An arginine stood out on one helix of the target, a TIGR01244 family phosphatase from Alloalcanivorax. It was a positive charge in a site rich in aspartate and glutamate, and both chains of the starting antibody Fv reached toward it.

Target sequence: MSDVTHLTPDLAVSPQLRPEDMAGLARAGFRVVINNRPDGESEDQPDHRTMEEAARAAGLAYHYQPVVASEIDDDDARRFAELIRQQPGPVLAFCRTGNRCGKLWERARTLNP

Starting Fv: VH: QVQLQQSDAELVKPGASVKISCKASGYTFTDFSMHWAKQKPEQGLEWIGYIVPNLLTTKYNEKFKGKATLTADKSSSTAYMQLNSLTSEDSAVYFCKRNIFKHWGQGTTLTVSS VL: DIQMTQSPASLSVSVGETVTITCRASENNPYFLAWYQQKQGKSPQLLVYATSKLIDGVPSRFSGSGSGTQYSLKINSLQSEDFGSYYCQHHSPYSDTFGGGTRLEIK

This is the structural model for those sequences.
């Protein structure tokens, strides 16, 4: 919870989550989790299907939109912003540190100010 | 040291069932999905399905529904694949694999002989 | 289901040559792709994940690239230990699919 950085009232970003964090996110009022971290970036990284299972068990919607930080393009940013716009409530996006999620959002705002 | 140790090769008759095991060590078993793949000689790999050991959620390639059943035992960190109603088309090497990381089991050769 | 078309199916090449293997998804799939090497009689070994990230210990002569529906594995200055089979694999929320494989043989 203290690791969450709010970018807008409806979007926050976070470093890598664990499956057991999902219940706490639901209690904090989040409705949606977006995973921007490709599987396999570290040996101990829970994989996206395990994170999906945990999110769904906590009543959260879950989306896997992995991006490689050095390869983020306009299409990545558009998909990210469109996904967020479609959601019924507050979104938590995560990657390794949260920075990648922030870059996606900033680029999306530039494309459609 | 991540290791996936599969059970020994099997020779079985058509119509039988077999259960192949994959014992995991060196990592948190419940943090990763376990995948299974089939490889016939001189052919490519076919994805069969996965199980997420944490809550035992499964997903199957449609081709293998009814053929394969995936289970896991958290207390022994072991995943299992049962293959039913075996025919000669099921003769292959079967691999378990931790999701996208480099960790594959050594393979289990299944021979279905009439 | 997403279909993966891997090409070529086989190549005969000499040590020192540069090789490119490609995979194409049947639809635009924005998620990541992995490449594996398999030696005869062994399990596949991961070379590249997330399209372009090399696994630690993989020689830098290997590189992955691509986006959308088109992906490539390139091997510069091929060495004798690089012969074997190569597979792409695509992970998405909707499918896990292997390409048909590429057998790389000594000319």

That arginine was R49, met by heavy-chain Y50 and V52 and light-chain S92 and D96. Antibody residues here carry a heavy-chain or light-chain label, and unlabelled residues belong to the target. Numbering runs sequentially along each chain and follows no antibody scheme.

Every structure, and every verdict on whether binding rose, fell or held, came from computation rather than measurement. Each variant was built on the best design so far, called the template.

## Variant 1: light-chain Y31M

The light-chain Y31M variant was expected to bind far more weakly than the template. The tyrosine, in CDR-L1, had rested against Y64 and P66, and with methionine no reliable binding arrangement emerged. A flexible side chain may have been a poor substitute for tyrosine against those rings.

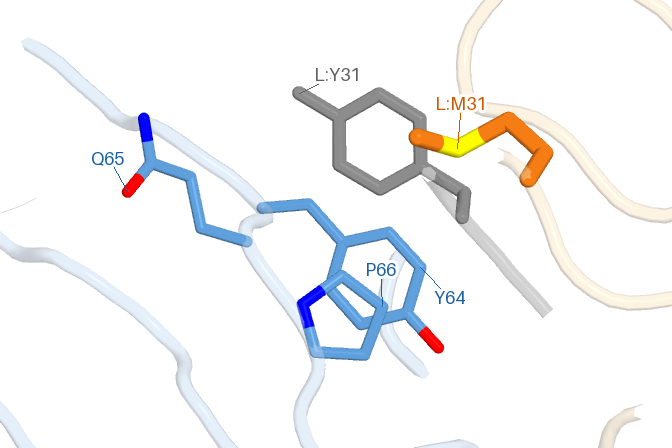
Light-chain Y31M beside Y64, Q65 and P66, with the old side chain gray, the new one orange and target residues blue. Dashes in these pictures mark polar contacts in a single prediction; only those that persist from model to model count as bonds in the text.

## Variant 2: light-chain Y31I and D96T

Light-chain Y31I and D96T were made together, and the predicted outcome was a steep decline. The first removed the ring lying against Y64 and P66, and the second removed the CDR-L3 charge that paired with R49. The antibody could not be placed with any certainty, and either loss might have been responsible.

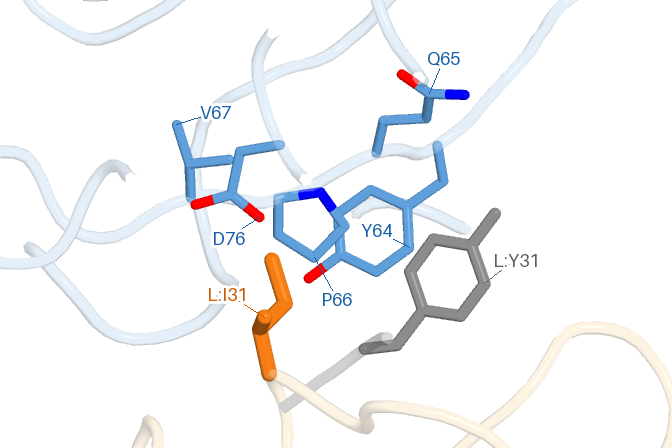
Light-chain Y31I, laid onto the template's pose, near Y64, P66 and D76.

## Variant 3: heavy-chain T57Q

When heavy-chain T57Q was applied, modelled binding weakened sharply. This CDR-H2 threonine had nestled against E53, with both side-chain and backbone hydrogen bonds. Glutamine can also donate hydrogen bonds, but its polar group sits farther out, perhaps too far for this close fit. There was no dependable structure to check that against.

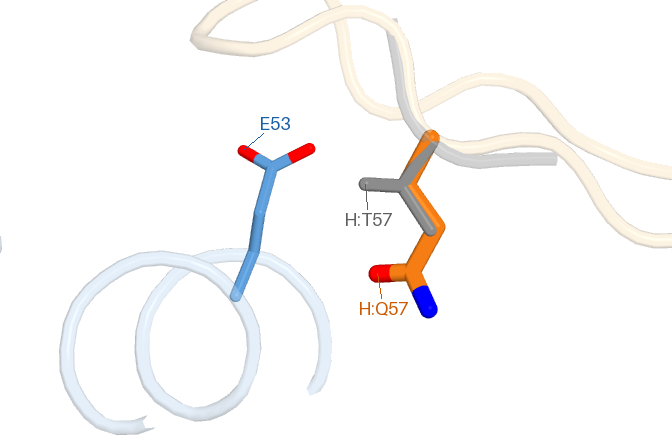
Heavy-chain T57Q next to E53.

## Variant 4: heavy-chain L55H and light-chain S52P

Given heavy-chain L55H and light-chain S52P, expected binding was essentially unaltered, so the template stayed. In CDR-H2, histidine gave up leucine's backbone hydrogen bond to E53 but spread along the helix, touching E53, A54 and A57. In CDR-L2, proline lost serine's hydrogen bond to E71. With other contacts shifting too, gains and losses may have cancelled.

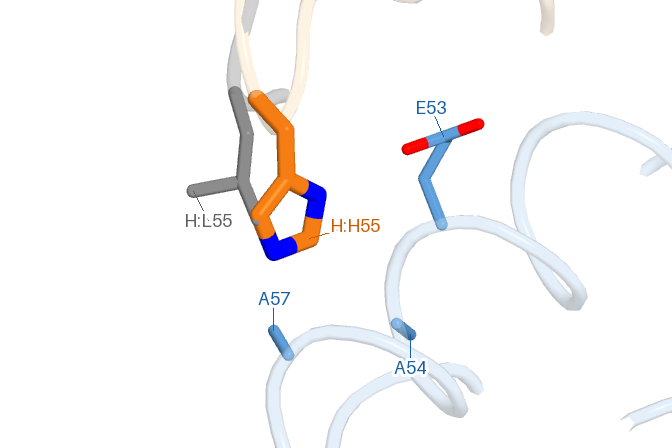
Heavy-chain L55H alongside E53, A54 and A57.

## Variant 5: heavy-chain Y50G and N54K

The prediction for heavy-chain Y50G with N54K was easily summed up: much worse. The tyrosine had leaned on R49 and hydrogen-bonded to it, while the asparagine, also in CDR-H2, only grazed E53. No convincing complex was found. Removing the ring beside R49 was a plausible cause, though the lysine's effect could not be separated.

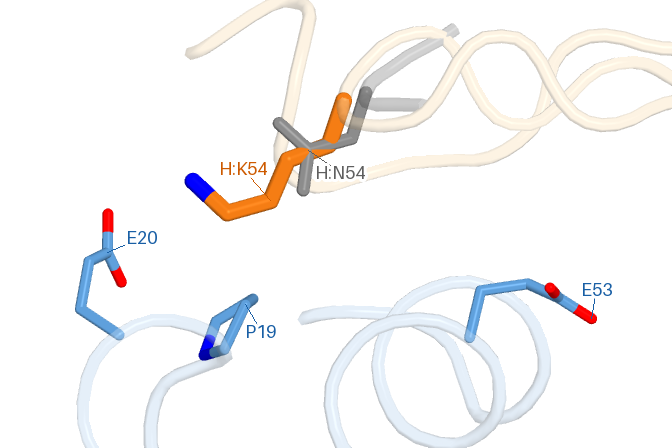
Heavy-chain N54K with P19, E20 and E53.

## Variant 6: light-chain S92L

In the model, the light-chain S92L variant seemed to bind far less strongly than the template. This CDR-L3 serine had made a backbone hydrogen bond to R49. Such a bond can survive a change of side chain, so it did not readily explain why the variant lacked a clear binding mode. Leucine's bulk may have disturbed the loop.

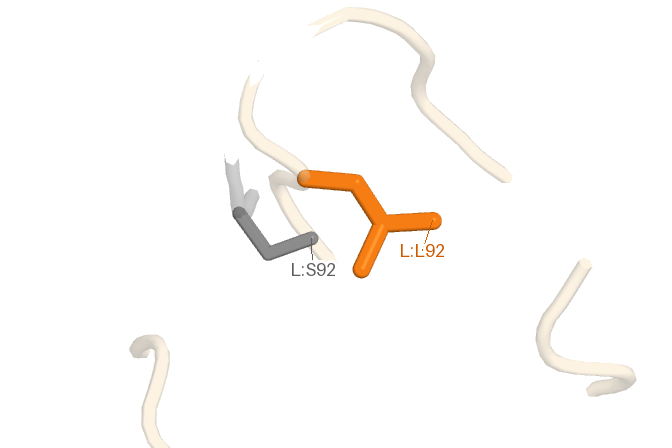
Light-chain S92L, with no target residue near enough to be drawn.

## Variant 7: heavy-chain F101H

The heavy-chain F101H variant was expected to bind about as tightly as the template, and it was not kept. This CDR-H3 position traded packing against G40 for a hydrogen bond to E43. Meanwhile, heavy-chain H103 lost its own hold on E43, suggesting that one histidine had simply taken over from another.

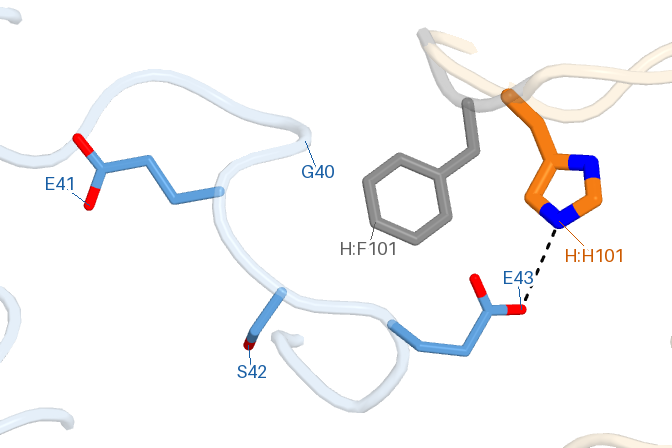
Heavy-chain F101H beside the stretch from G40 to E43.

## Variant 8: heavy-chain Y50F and N54D

Heavy-chain Y50F and N54D were introduced, and the computed result was a large drop, with no trustworthy pose. Phenylalanine kept the ring but lacked the hydroxyl for bonding to R49. Aspartate put a negative charge near E53, where repulsion was possible. Either mutation, or both, could have done the damage.

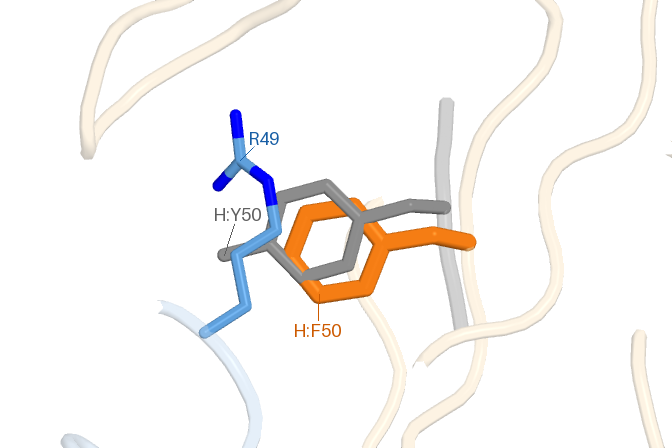
Heavy-chain Y50F next to R49.

## Variant 9: light-chain Y31F

With light-chain Y31F in place, predicted binding weakened greatly and the complex became uncertain. Phenylalanine could in principle have covered Y64 and P66 as tyrosine had, yet it fared like methionine. That pointed to the hydroxyl, although the template showed no hydrogen bond from it to the target. The contacts left this result unexplained.

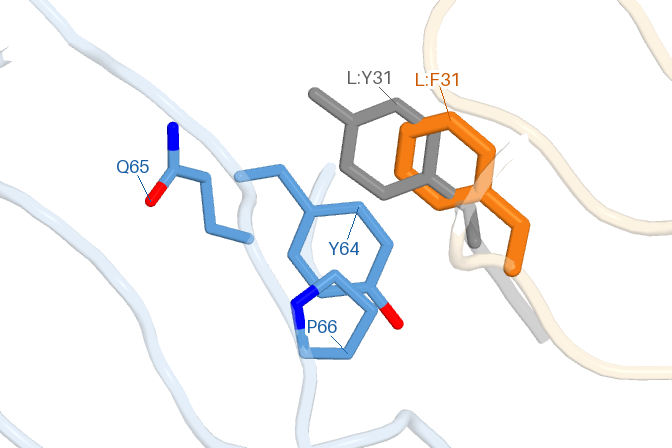
Light-chain Y31F near Y64, Q65 and P66.

## Variant 10: light-chain P30R and F32I

Given light-chain P30R and F32I, the model expected greatly improved binding, and this variant became the template. Both mutations lay in CDR-L1. Where proline had rested against R79, arginine formed salt bridges with D73 and D76, at the price of sitting near R79's like charge. Where phenylalanine had only brushed D39 and P66, isoleucine settled against P38.

Elsewhere, heavy-chain F32 and S33 gained backbone hydrogen bonds to T50, and light-chain Y49 bonded to the backbone of D39. Some contacts went, including light-chain Y31 with Y64 and light-chain S92 with R49. Charge pairing and a closer fit probably outweighed those losses, but neither mutation was tested alone.

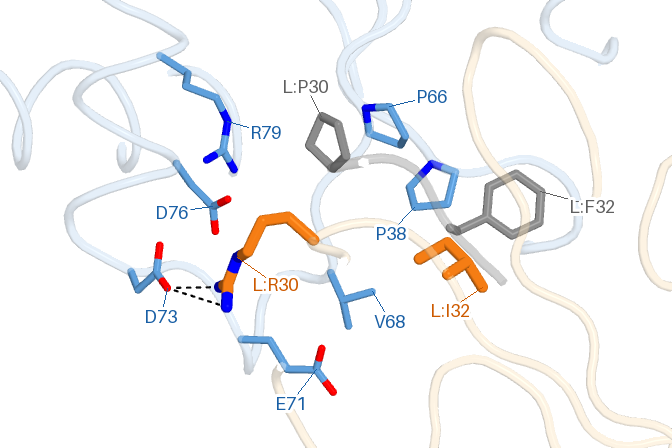
Light-chain P30R and F32I among P38, P66, D73, D76 and R79.

## Variant 11: heavy-chain F32M and L55F

In a word, the prediction for heavy-chain F32M with L55F was neutral, and neither was carried forward. In CDR-H1, methionine still touched Q45 but lost phenylalanine's contacts with D44, D47 and T50. In CDR-H2, the new ring covered E53 and A54, while hydrogen bonds to E53 disappeared there and at heavy-chain T57. Added packing, including heavy-chain I100 against D39, may have compensated.

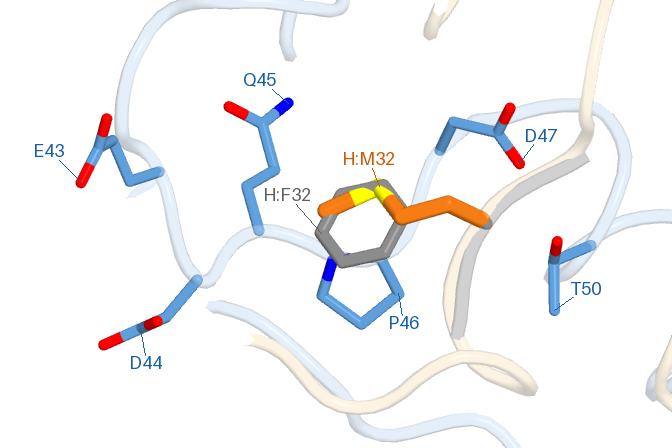
Heavy-chain F32M with D44, Q45, D47 and T50.

## Variant 12: heavy-chain S33Y and Y50F

The variant with heavy-chain S33Y and Y50F appeared, by computation, to bind much less strongly than the template. The small CDR-H1 serine had hydrogen-bonded to D47 and T50 while touching R49, so a tyrosine may not have fitted. Heavy-chain Y50 only packed against R49 in this template, but its hydroxyl could still have mattered. No well-defined complex emerged to settle the question.

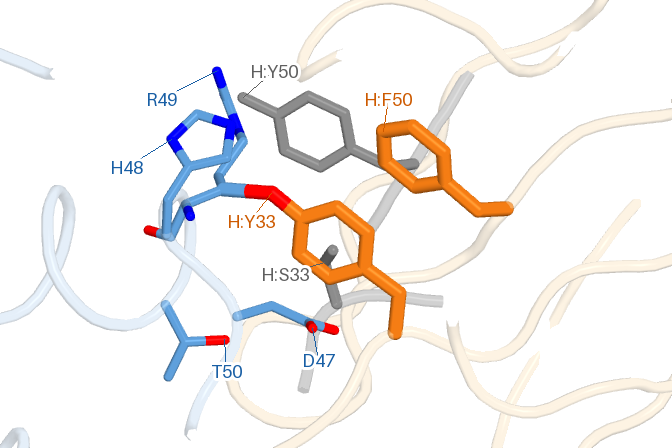
Heavy-chain S33Y and Y50F beside D47, H48, R49 and T50.

## Variant 13: heavy-chain Y50V and K102Y

With heavy-chain Y50V and K102Y, the antibody was expected to bind far more weakly, and its position on the target was unresolved. Valine offered less surface than the ring that had flanked R49. In CDR-H3, tyrosine could not replace lysine's salt bridge with E43. Both losses may have contributed.

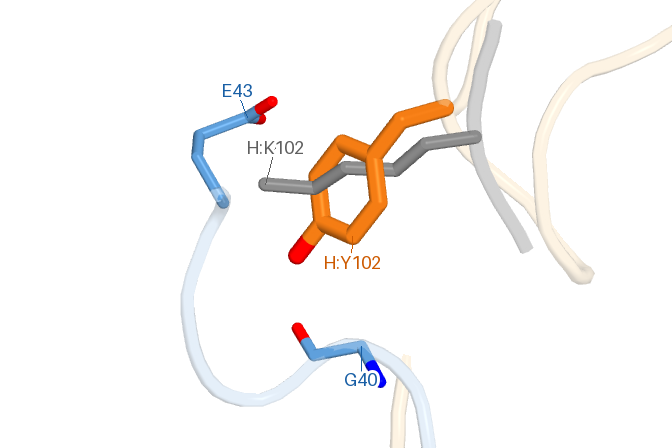
Heavy-chain K102Y, laid onto the template's pose, near G40 and E43.

## Variant 14: heavy-chain N99I

Heavy-chain N99I was made in CDR-H3, and the predicted outcome was an improvement, giving a new template. The asparagine had hydrogen-bonded to D39 and D47 in the starting design, but by now it hardly reached D47. Isoleucine packed against both aspartates.

Even between acidic residues, filling space apparently counted for more than an idle polar group. The gain came despite lost contacts, including the heavy-chain R98 salt bridge with E43 and light-chain Y31 against P66.

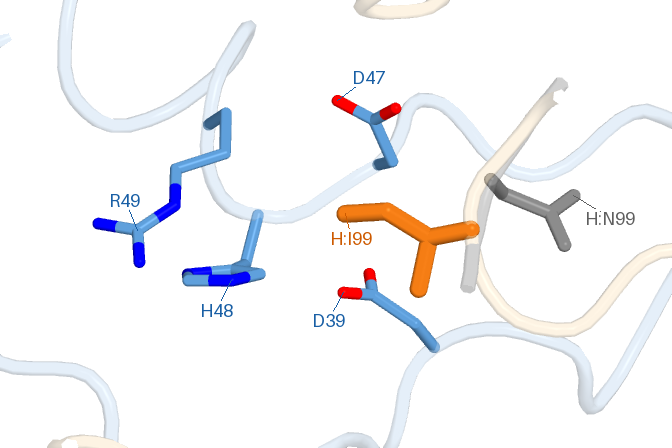
Heavy-chain N99I with D39, D47, H48 and R49.

## Variant 15: heavy-chain I99F

When heavy-chain I99F was applied, computed binding fell steeply. Isoleucine had fitted against D39 and D47, whereas phenylalanine yielded no credible docked structure. Hydrophobicity alone was evidently not enough, and the rigid ring was probably too large for the space.

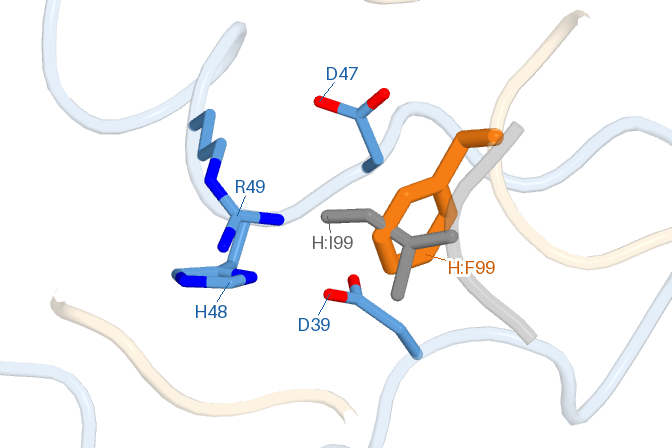
Heavy-chain I99F near D39, D47, H48 and R49.

## Variant 16: light-chain N29I

Given light-chain N29I, the model expected about the same binding, and the template stood. Neither side chain at this CDR-L1 position made lasting contact with the target. Neighbouring light-chain Y31 picked up V68 and E71, and light-chain I32 picked up P66. Light-chain Y49 and H91, however, lost hydrogen bonds to D39, perhaps evening things out.

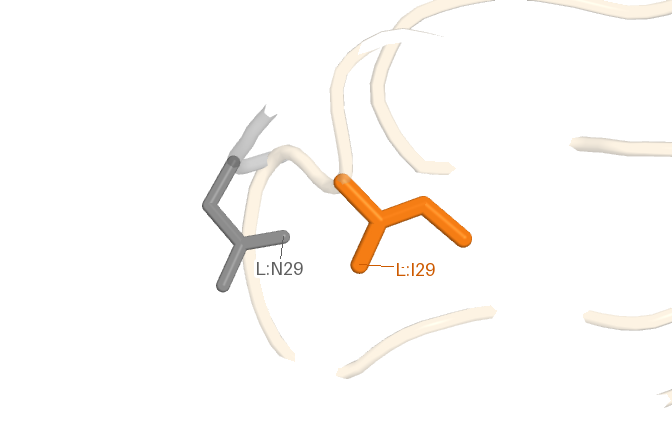
Light-chain N29I, with no target residue within drawing range.

## Variant 17: heavy-chain I99R

Put briefly, the prediction for heavy-chain I99R was far worse. Arginine replaced isoleucine's packing against D39 and D47 with a salt bridge to D39 and a hydrogen bond to H48, but it also brought positive charge close to R49. Light-chain I32 lost P38, and hydrogen bonds to the backbone of D39 and E43 went too. Repulsion and bulk seemed to outweigh the gains, even with light-chain D96 pairing with R49 again.

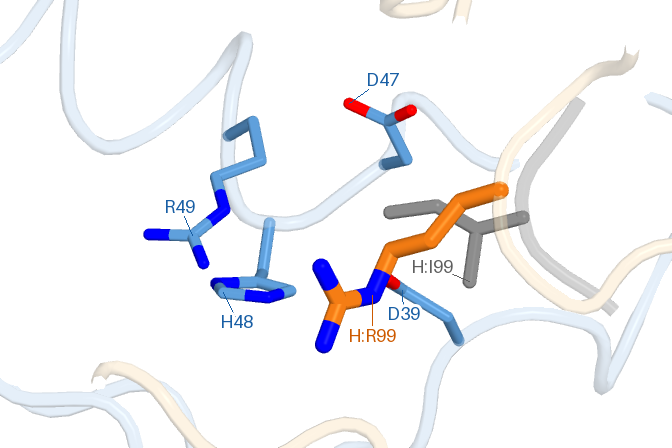
Heavy-chain I99R among D39, D47, H48 and R49.

## Variant 18: heavy-chain D31G

As modelled, the heavy-chain D31G variant seemed to bind much less strongly than the template. This CDR-H1 aspartate had formed a salt bridge with R18, lain against P46 and made backbone hydrogen bonds with D47 and T50. Glycine lost R18 and only skimmed the others, while heavy-chain F32 slipped off D47. Beyond removing the charge, glycine may have loosened the loop.

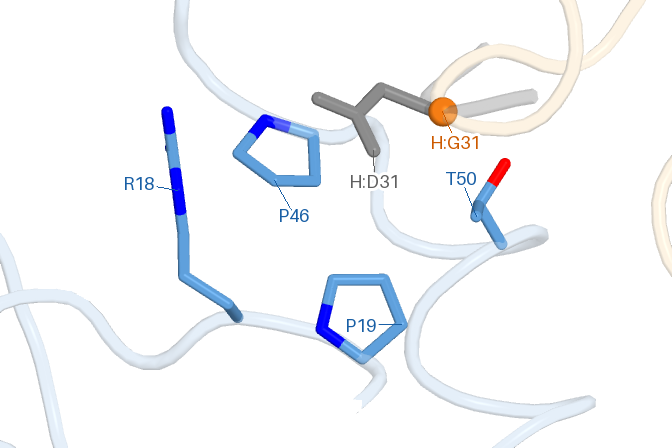
Heavy-chain D31G with R18, P19, P46 and T50.

## What the target wanted

The best design was variant 14, carrying light-chain P30R and F32I and heavy-chain N99I. It was predicted to bind far better than the starting Fv, with a confidently modelled interface.

Final Fv: VH: QVQLQQSDAELVKPGASVKISCKASGYTFTDFSMHWAKQKPEQGLEWIGYIVPNLLTTKYNEKFKGKATLTADKSSSTAYMQLNSLTSEDSAVYFCKRIIFKHWGQGTTLTVSS VL: DIQMTQSPASLSVSVGETVTITCRASENNRYILAWYQQKQGKSPQLLVYATSKLIDGVPSRFSGSGSGTQYSLKINSLQSEDFGSYYCQHHSPYSDTFGGGTRLEIK

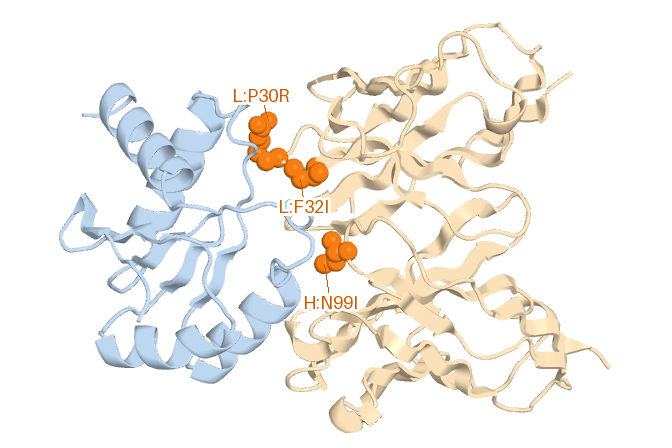
The whole final complex, with the target pale blue, the antibody pale orange and side chains that differ from the start as orange spheres.

The predictions favored a heavy chain fitted closely to the stretch from D44 to E53. That meant an acid at heavy-chain 31 for R18, a small serine at heavy-chain 33 for D47 and T50, and a short, hydrogen-bonding threonine at heavy-chain 57 for E53. Heavy-chain Y50 flanked R49, and every variant replacing it fared badly, although it and heavy-chain S33 were never mutated alone.

At heavy-chain 99, the model preferred a compact hydrophobic side chain against D39 and D47. It also favored light-chain R30 and I32 as a pair, one offering positive charge to D76 and the other a branched surface to P38. Light-chain Y49, H91 and P93 completed the interface around D39, Y64 and P66, but went untested.

The predictions argued against a large ring or an arginine at heavy-chain 99, glycine at heavy-chain 31 and glutamine at heavy-chain 57. In the starting design, they also disfavored leucine at light-chain 92 and each replacement tried for light-chain Y31. Heavy-chain 32, 55 and 101 and light-chain 29 and 52 tolerated the mutations tried, without benefit. Acidic as this site was, added positive charge appeared to suit the patch around D76 and to be unwelcome in the close quarters beside R49.